# Reading a minibinder interface, side chain by side chain

The starting design was a helical minibinder of 76 residues, modelled against a polymerase beta nucleotidyltransferase domain-containing protein from Gammaproteobacteria. All structures and outcomes here were computed, not measured.

Target sequence: MTTADSVSSLPANLLGPVRDVLASCPAVRRAVLFGSRALGTHRPNSDIDLCLDAPSLAFADYLKLAATLDELVAPYSLDLVLMHHIENPDFLAHIQRVGVTVYP

Starting binder: MNMALKRRIRRALGPKGRIARFAAVEIARIYLNKNEPRSEEEAEAGIRALFRQMAPEVPEELKEQFVAKAARVIMQ

Predicted complex (target, then binder):
């Protein structure tokens, strides 16, 4: 099984609730799973690494969203990154090539 | 990518101030993309400036708390 199947790598009971919270925020255009879960190298308790495509999302609103999602996915740890804050080209390339879109 | 650094910062800050924790981690990452600090003092000053620029909404007391902790982690 490859990372291409990694929608199932997000804990199945969290996918719906996470998508519902993201849908409540119109500025979020897309959410992309990256990191070990996207690569298929994760452990059962690995961090949930999400990148948001949300160029119009104010930083204060991102912080509120991050806190909401972090509480929702407990006991997993959340890393929530804004795509427009990523300047490292290798990181951007990683997300673009191996990332798994989980929202919309 | 500095995934281990982000996890170390989250651990050092603990669960209190969840919003400020997310801000500090994101701001520290952005800072390190453009800077190579040589001391805790340099890192602290740089992260504080960026924190004020990007998250003026976070109370100054929380900023001070997280800036010092983030700088310490960066320089370890």
């Amino acid at each position: 099984m490859t990372t291409a199947d990694s929608v199932s790598s997000l804990p199945a009971n969290l996918l719906g609730p996470v998508r519902d919270v993201l849908a409540s925020c119109p500025a979020v255009r897309r959410a992309v799973l990256f990191g070990s879960r996207a690569l298929g190298t994760h452990r059962p308790n690995s961090d949930i690494d999400l990148c948001l495509d949300a160029p119009s999302l104010a930083f204060a609103d991102y912080l509120k969203l991050a806190a909401t999602l972090d509480e929702l996915v407990a006991p997993y740890s959340l890393d929530l990154v804004l795509m427009h804050h990523i300047e490292n080209p290798d990181f951007l390339a990683h997300i673009q090539r191996v990332g798994v879109t989980v929202y919309p | 990518m500095n995934m281990a650094l982000k996890r170390r910062i989250r651990r050092a800050l603990g669960p209190k101030g969840r919003i400020a924790r997310f801000a500090a981690v994101e701001i520290a990452r952005i800072y390190l993309n453009k800077n190579e600090p040589r001391s805790e003092e340099e890192a602290e000053a740089g992260i504080r400036a960026l924190f004020r620029q990007m998250a003026p909404e976070v109370p100054e007391e929380l900023k001070e708390q997280f800036v010092a902790k983030a700088a310490r982690v960066i320089m370890q």

The binder rested mainly on its second helix. R18 and R21 formed salt bridges with target D70, while I19, F22, A23 and I27 covered a hydrophobic patch including target F59, L63, A66 and L78. Farther along, binder E26 hydrogen bonded to target H85 and the backbone of target L82. Each mutant was compared with the parent sequence, meaning the best design up to that point.

## Helix 1 and the middle of helix 2

For N2S, K6R and I19E together, the predicted outcome was a large gain of affinity. Position 2 stayed out of the interface, R6 grazed the target strand around D79, and E19 kept contact with target L63 while adding K64. Helix 1 also engaged, with salt bridges from R7 to target D47 and from R10 to target D79. That extra surface may explain the gain, but no single replacement could be credited. All three entered the parent sequence.

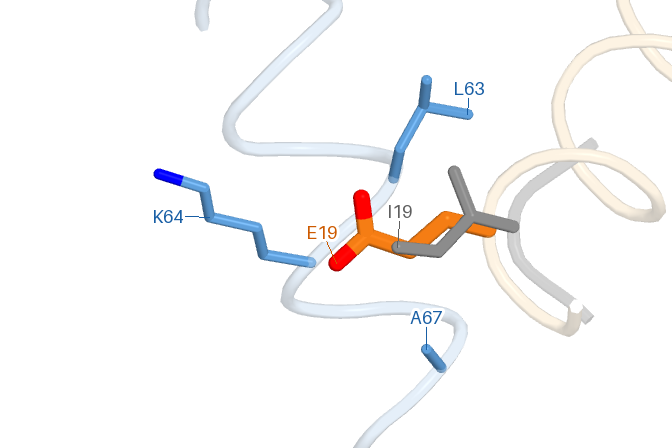
I19E beside target L63, K64 and A67, with the old side chain gray, the new one orange and target residues blue. These views use one predicted model apiece and draw its polar contacts as dashes; only those that persist from model to model count as bonds in the text.

The E26D replacement sharply reduced predicted affinity. Glutamate had lain against target F59, Y62 and H85 and hydrogen bonded to the histidine, whereas aspartate touched only F59. With the charge unchanged, the shorter reach was the likely cause.

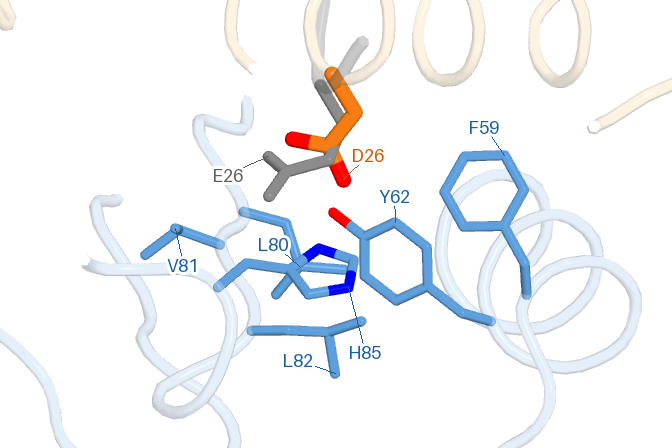
E26D near target F59, Y62 and H85.

For R10H, the computed verdict was a gain. Arginine had formed salt bridges with target D47 and D79, while histidine only brushed target L78 and D79. Binder R11 now paired with D47, so the benefit may have come from rearranged neighbors. R10H was carried forward.

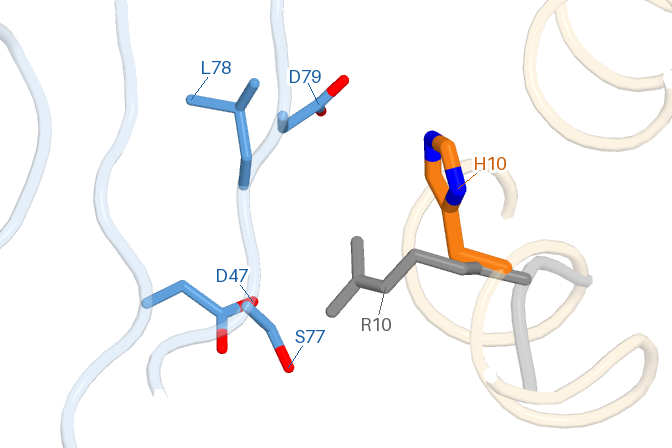
R10H near target D47, L78 and D79.

## Around target F59 and H85

Incorporating A55E was predicted to reduce affinity greatly. This loop alanine had lightly touched target F59 and L63, and glutamate made no lasting contact. A carboxylate was probably unwelcome beside that hydrophobic patch, and A55 stayed.

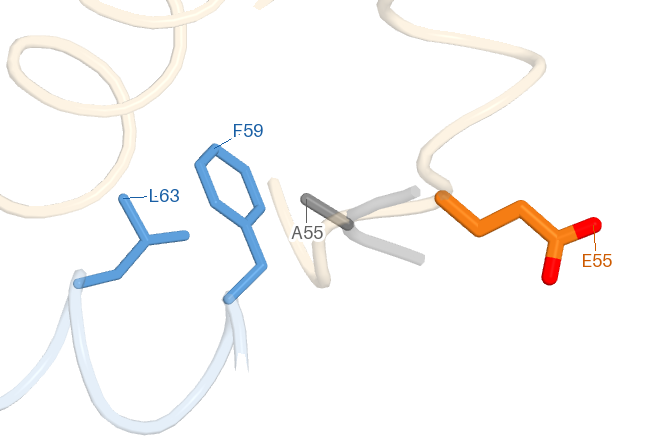
A55E near target F59 and L63.

Between the parent sequence and the R29D mutant, the better predicted binder was the mutant, by far. Arginine had hydrogen bonded to target H85 and paired with target E87, and aspartate gave up both. Elsewhere, binder E26 gained a hydrogen bond to target Y62, and A55 settled against target F59. The binder may have seated better without the long side chain, although the contacts did not fully explain the gain. R29D was kept.

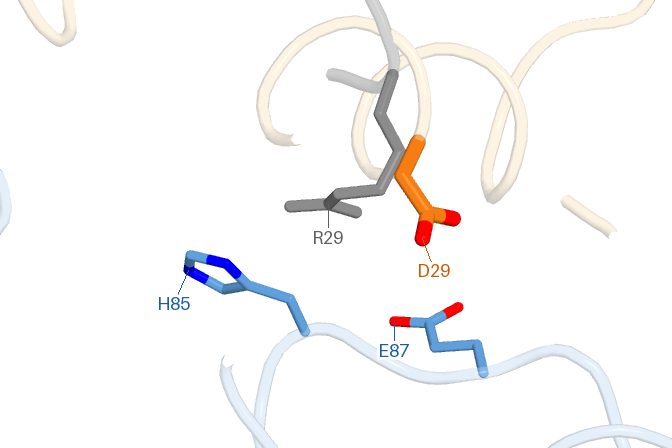
R29D near target H85 and E87.

For E19Q, R21L and M54F together, the prediction was a large loss of affinity. Q19 lost touch with target K64, L21 gave up the salt bridge to target D70, and F54 still met target F59. The missing salt bridge was a plausible cost, but its share could not be separated out.

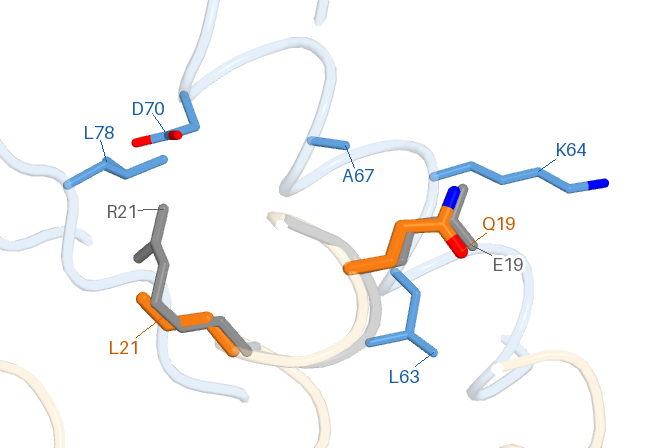
E19Q and R21L near target L63, K64 and D70.

The E26I replacement lowered modelled affinity. Isoleucine still nestled among target F59, Y62 and H85, but could not make glutamate's hydrogen bonds to Y62, H85 and the L82 backbone. Packing alone apparently fell short in this partly polar site.

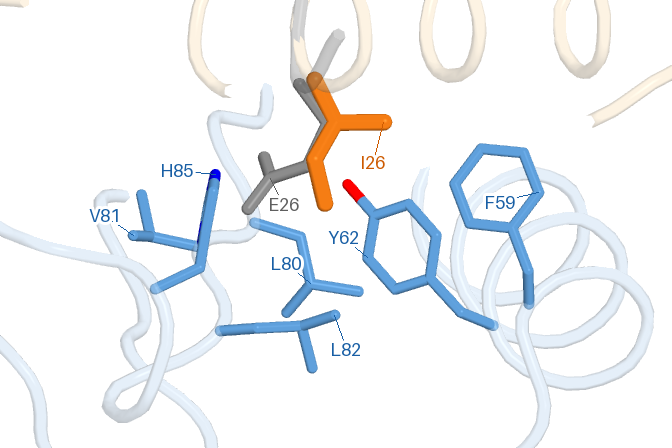
E26I among target F59, Y62, L82 and H85.

For M3Y, R6I and E26L combined, the computed verdict was a heavy loss. In the parent sequence, M3 lay against target F34, F91 and H94, R6 paired with target D79, and E26 supplied its hydrogen bonds. The mutant could not be placed reliably on the target, so its contacts offered no explanation.

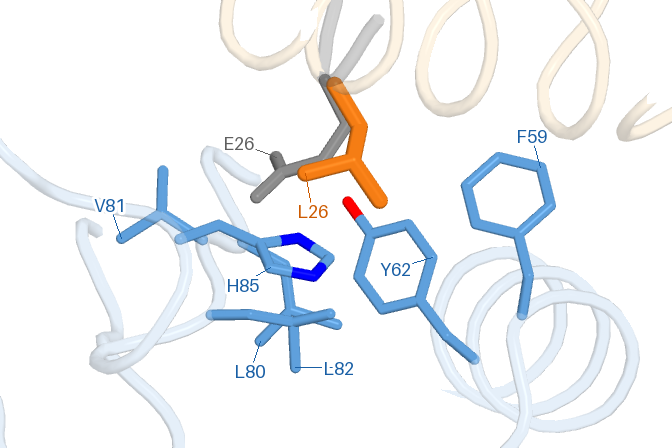
E26L with target F59, Y62, L82 and H85.

Introducing R11G, N33Y and M54Y was predicted to reduce affinity. G11 lost the salt bridge to target D47, Y33 kept touching target E87 but lost the hydrogen bond to the target's H85 backbone, and Y54 stayed on target F59. Either lost bond could have mattered, as could glycine's tendency to loosen a helix. The parent sequence stood.

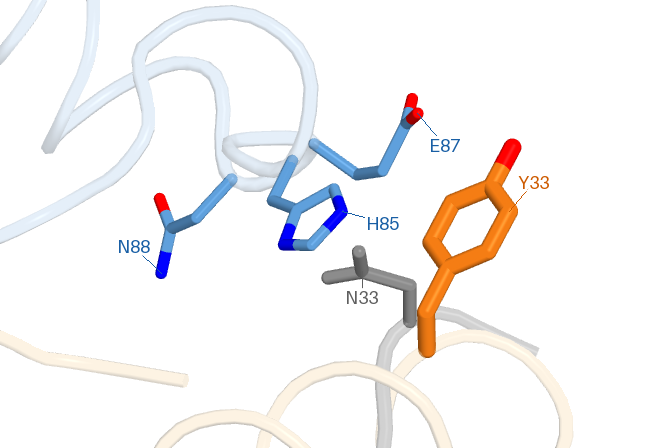
N33Y near target H85, E87 and N88.

## Around target D70 and D79

Of the parent sequence and the F22N mutant, the parent was expected to bind better. Phenylalanine had covered target A66, D70 and L78. Asparagine instead hydrogen bonded to the backbone of target L78 and L80. Such bonds come at the cost of shedding water, and they apparently did not repay the loss of the ring.

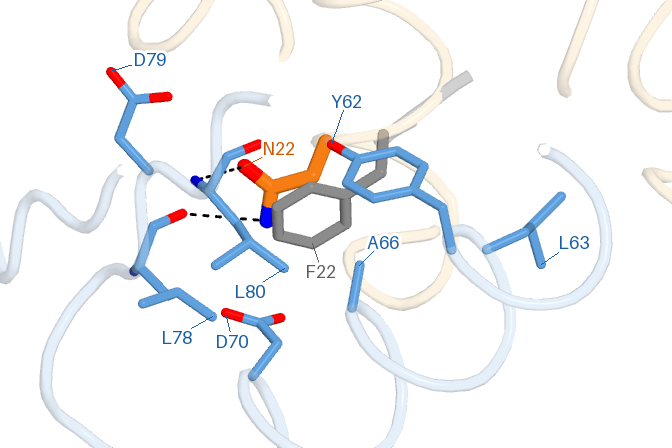
F22N among target A66, D70, L78 and L80.

For H10N, the predicted outcome was a loss of affinity. In this parent sequence, histidine packed against target D79 and hydrogen bonded to it, whereas asparagine only skimmed target L78. Binder E26 also lost some contacts. The smaller amide seemed unable to stand in for the ring.

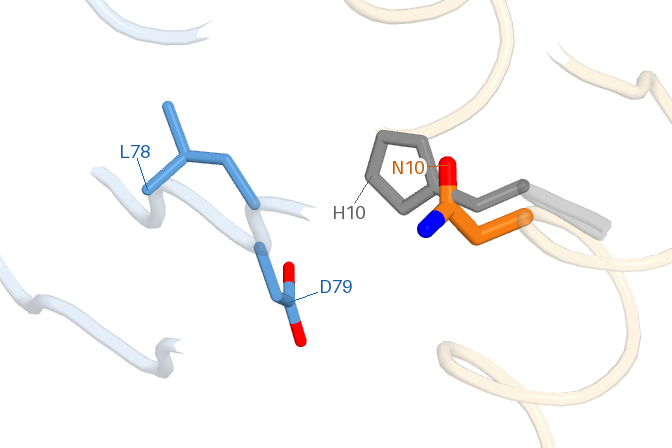
H10N beside target L78 and D79.

The R7L, R18Y and N33Y replacements together greatly weakened predicted binding. Salt bridges vanished between position 7 and target D47 and D49, and between position 18 and target D70. Y33 again lacked the backbone bond to target H85. Removing positive charge opposite an acidic surface probably hurt, though no replacement was tested alone.

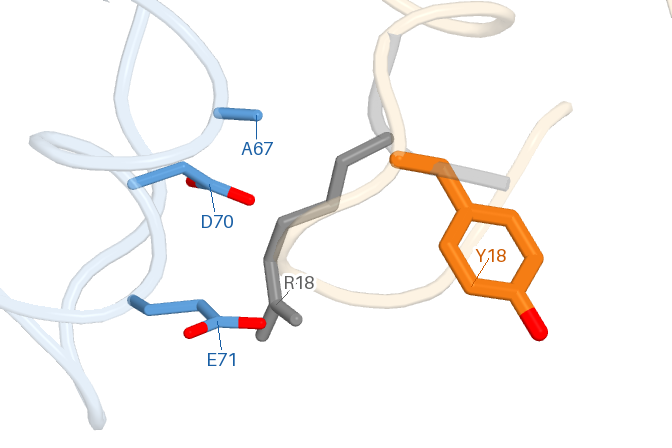
R18Y near target A67, D70 and E71.

For R6H, the modelled verdict was a loss. Arginine had paired with target D79 and lain along target V81 and F91. Histidine still touched D79 and V81, but lost the salt bridge and F91, and binder H10 lost its hydrogen bond to D79. Both length and charge appeared useful, and R6 remained.

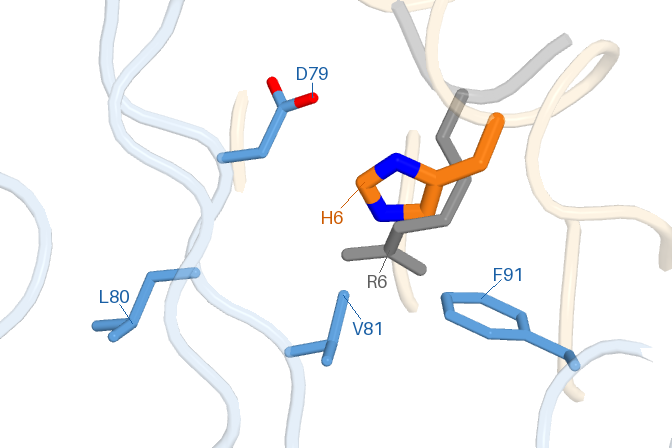
R6H near target D79, V81 and F91.

## Along the face of helix 2

Incorporating I30L left predicted affinity essentially unchanged. Both side chains rested on target H85, suggesting that either branching pattern fit. Binder E26 lost its hydrogen bond to target Y62, so that bond seemed dispensable. I30 was retained.

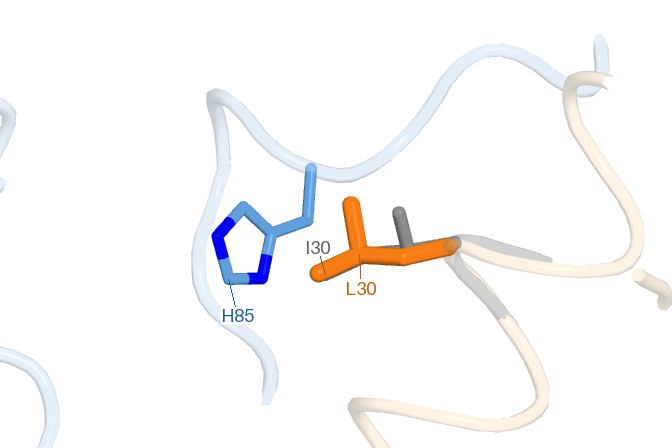
I30L beside target H85.

Between the parent sequence and the F22Y mutant, neither was clearly the better predicted binder. Tyrosine kept the ring's contacts, reached target Y62 and L80, and hydrogen bonded to target D70 and the L78 backbone. Meanwhile, binder E26 lost its bonds to target Y62 and L82, perhaps offsetting those additions. F22 stayed.

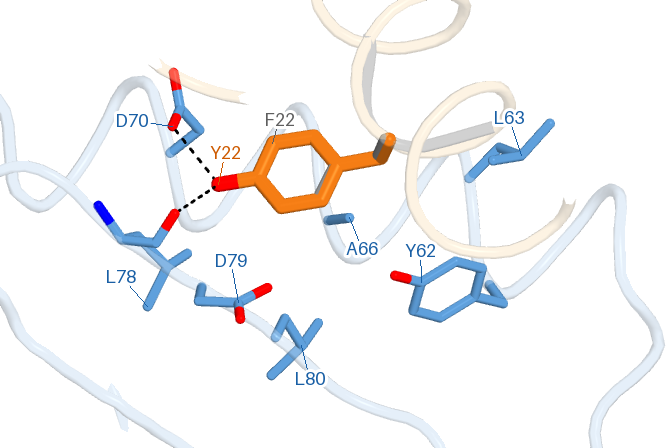
F22Y among target Y62, A66, D70 and L78.

For E19I, the prediction was little change in affinity, and E19 was kept. Both residues lay against target L63, with isoleucine touching target A67 instead of K64. Because this restored the starting residue at no clear cost, the first mutant's gain may have owed more to its other replacements, most plausibly K6R.

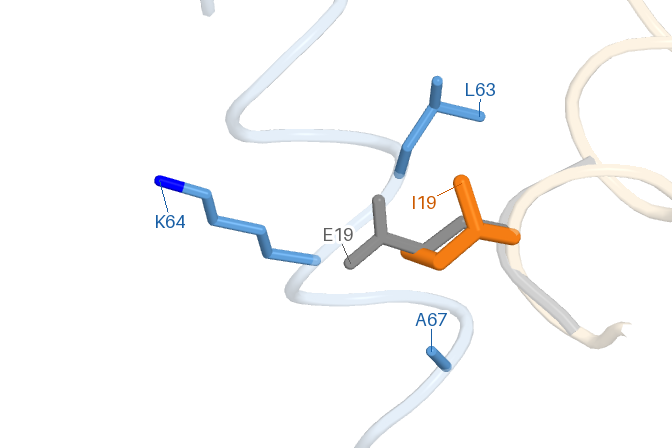
E19I near target L63, K64 and A67.

## The whole interface

The best design carried N2S, K6R, R10H, I19E and R29D. It had a confidently modelled interface and was predicted to bind far better than the start.

Final binder: MSMALRRRIHRALGPKGREARFAAVEIADIYLNKNEPRSEEEAEAGIRALFRQMAPEVPEELKEQFVAKAARVIMQ

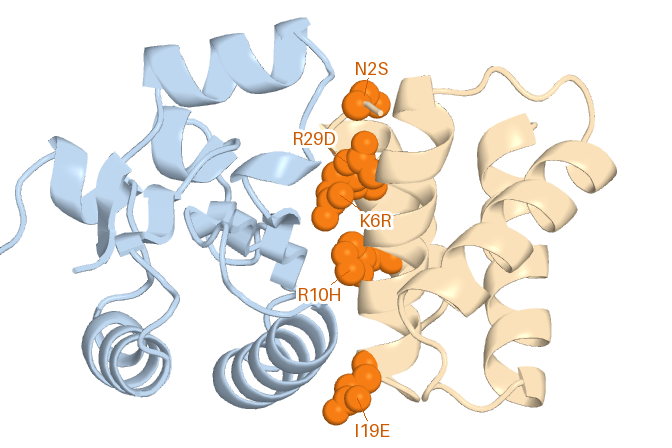
The final complex, with the target pale blue, the binder pale orange and side chains that differ from the start as orange spheres.

The predictions favored a binder that engaged this target with both helix 1 and helix 2. Arginine suited position 6, opposite target D79, while histidine outperformed arginine and asparagine at 10. Arginines at 7, 11, 18 and 21 met the target's other aspartates and looked worth keeping, although they were only replaced alongside other residues.

On helix 2, the predictions favored an aromatic ring at 22, glutamate's reach and hydrogen bonding at 26, and aspartate over arginine at 29. Position 19 accepted glutamate or isoleucine, and 30 accepted isoleucine or leucine. The predictions argued against shortening E26 or making it hydrophobic, trading the ring at 22 for a small polar group, and placing glutamate at 55 beside the target's F59 and L63.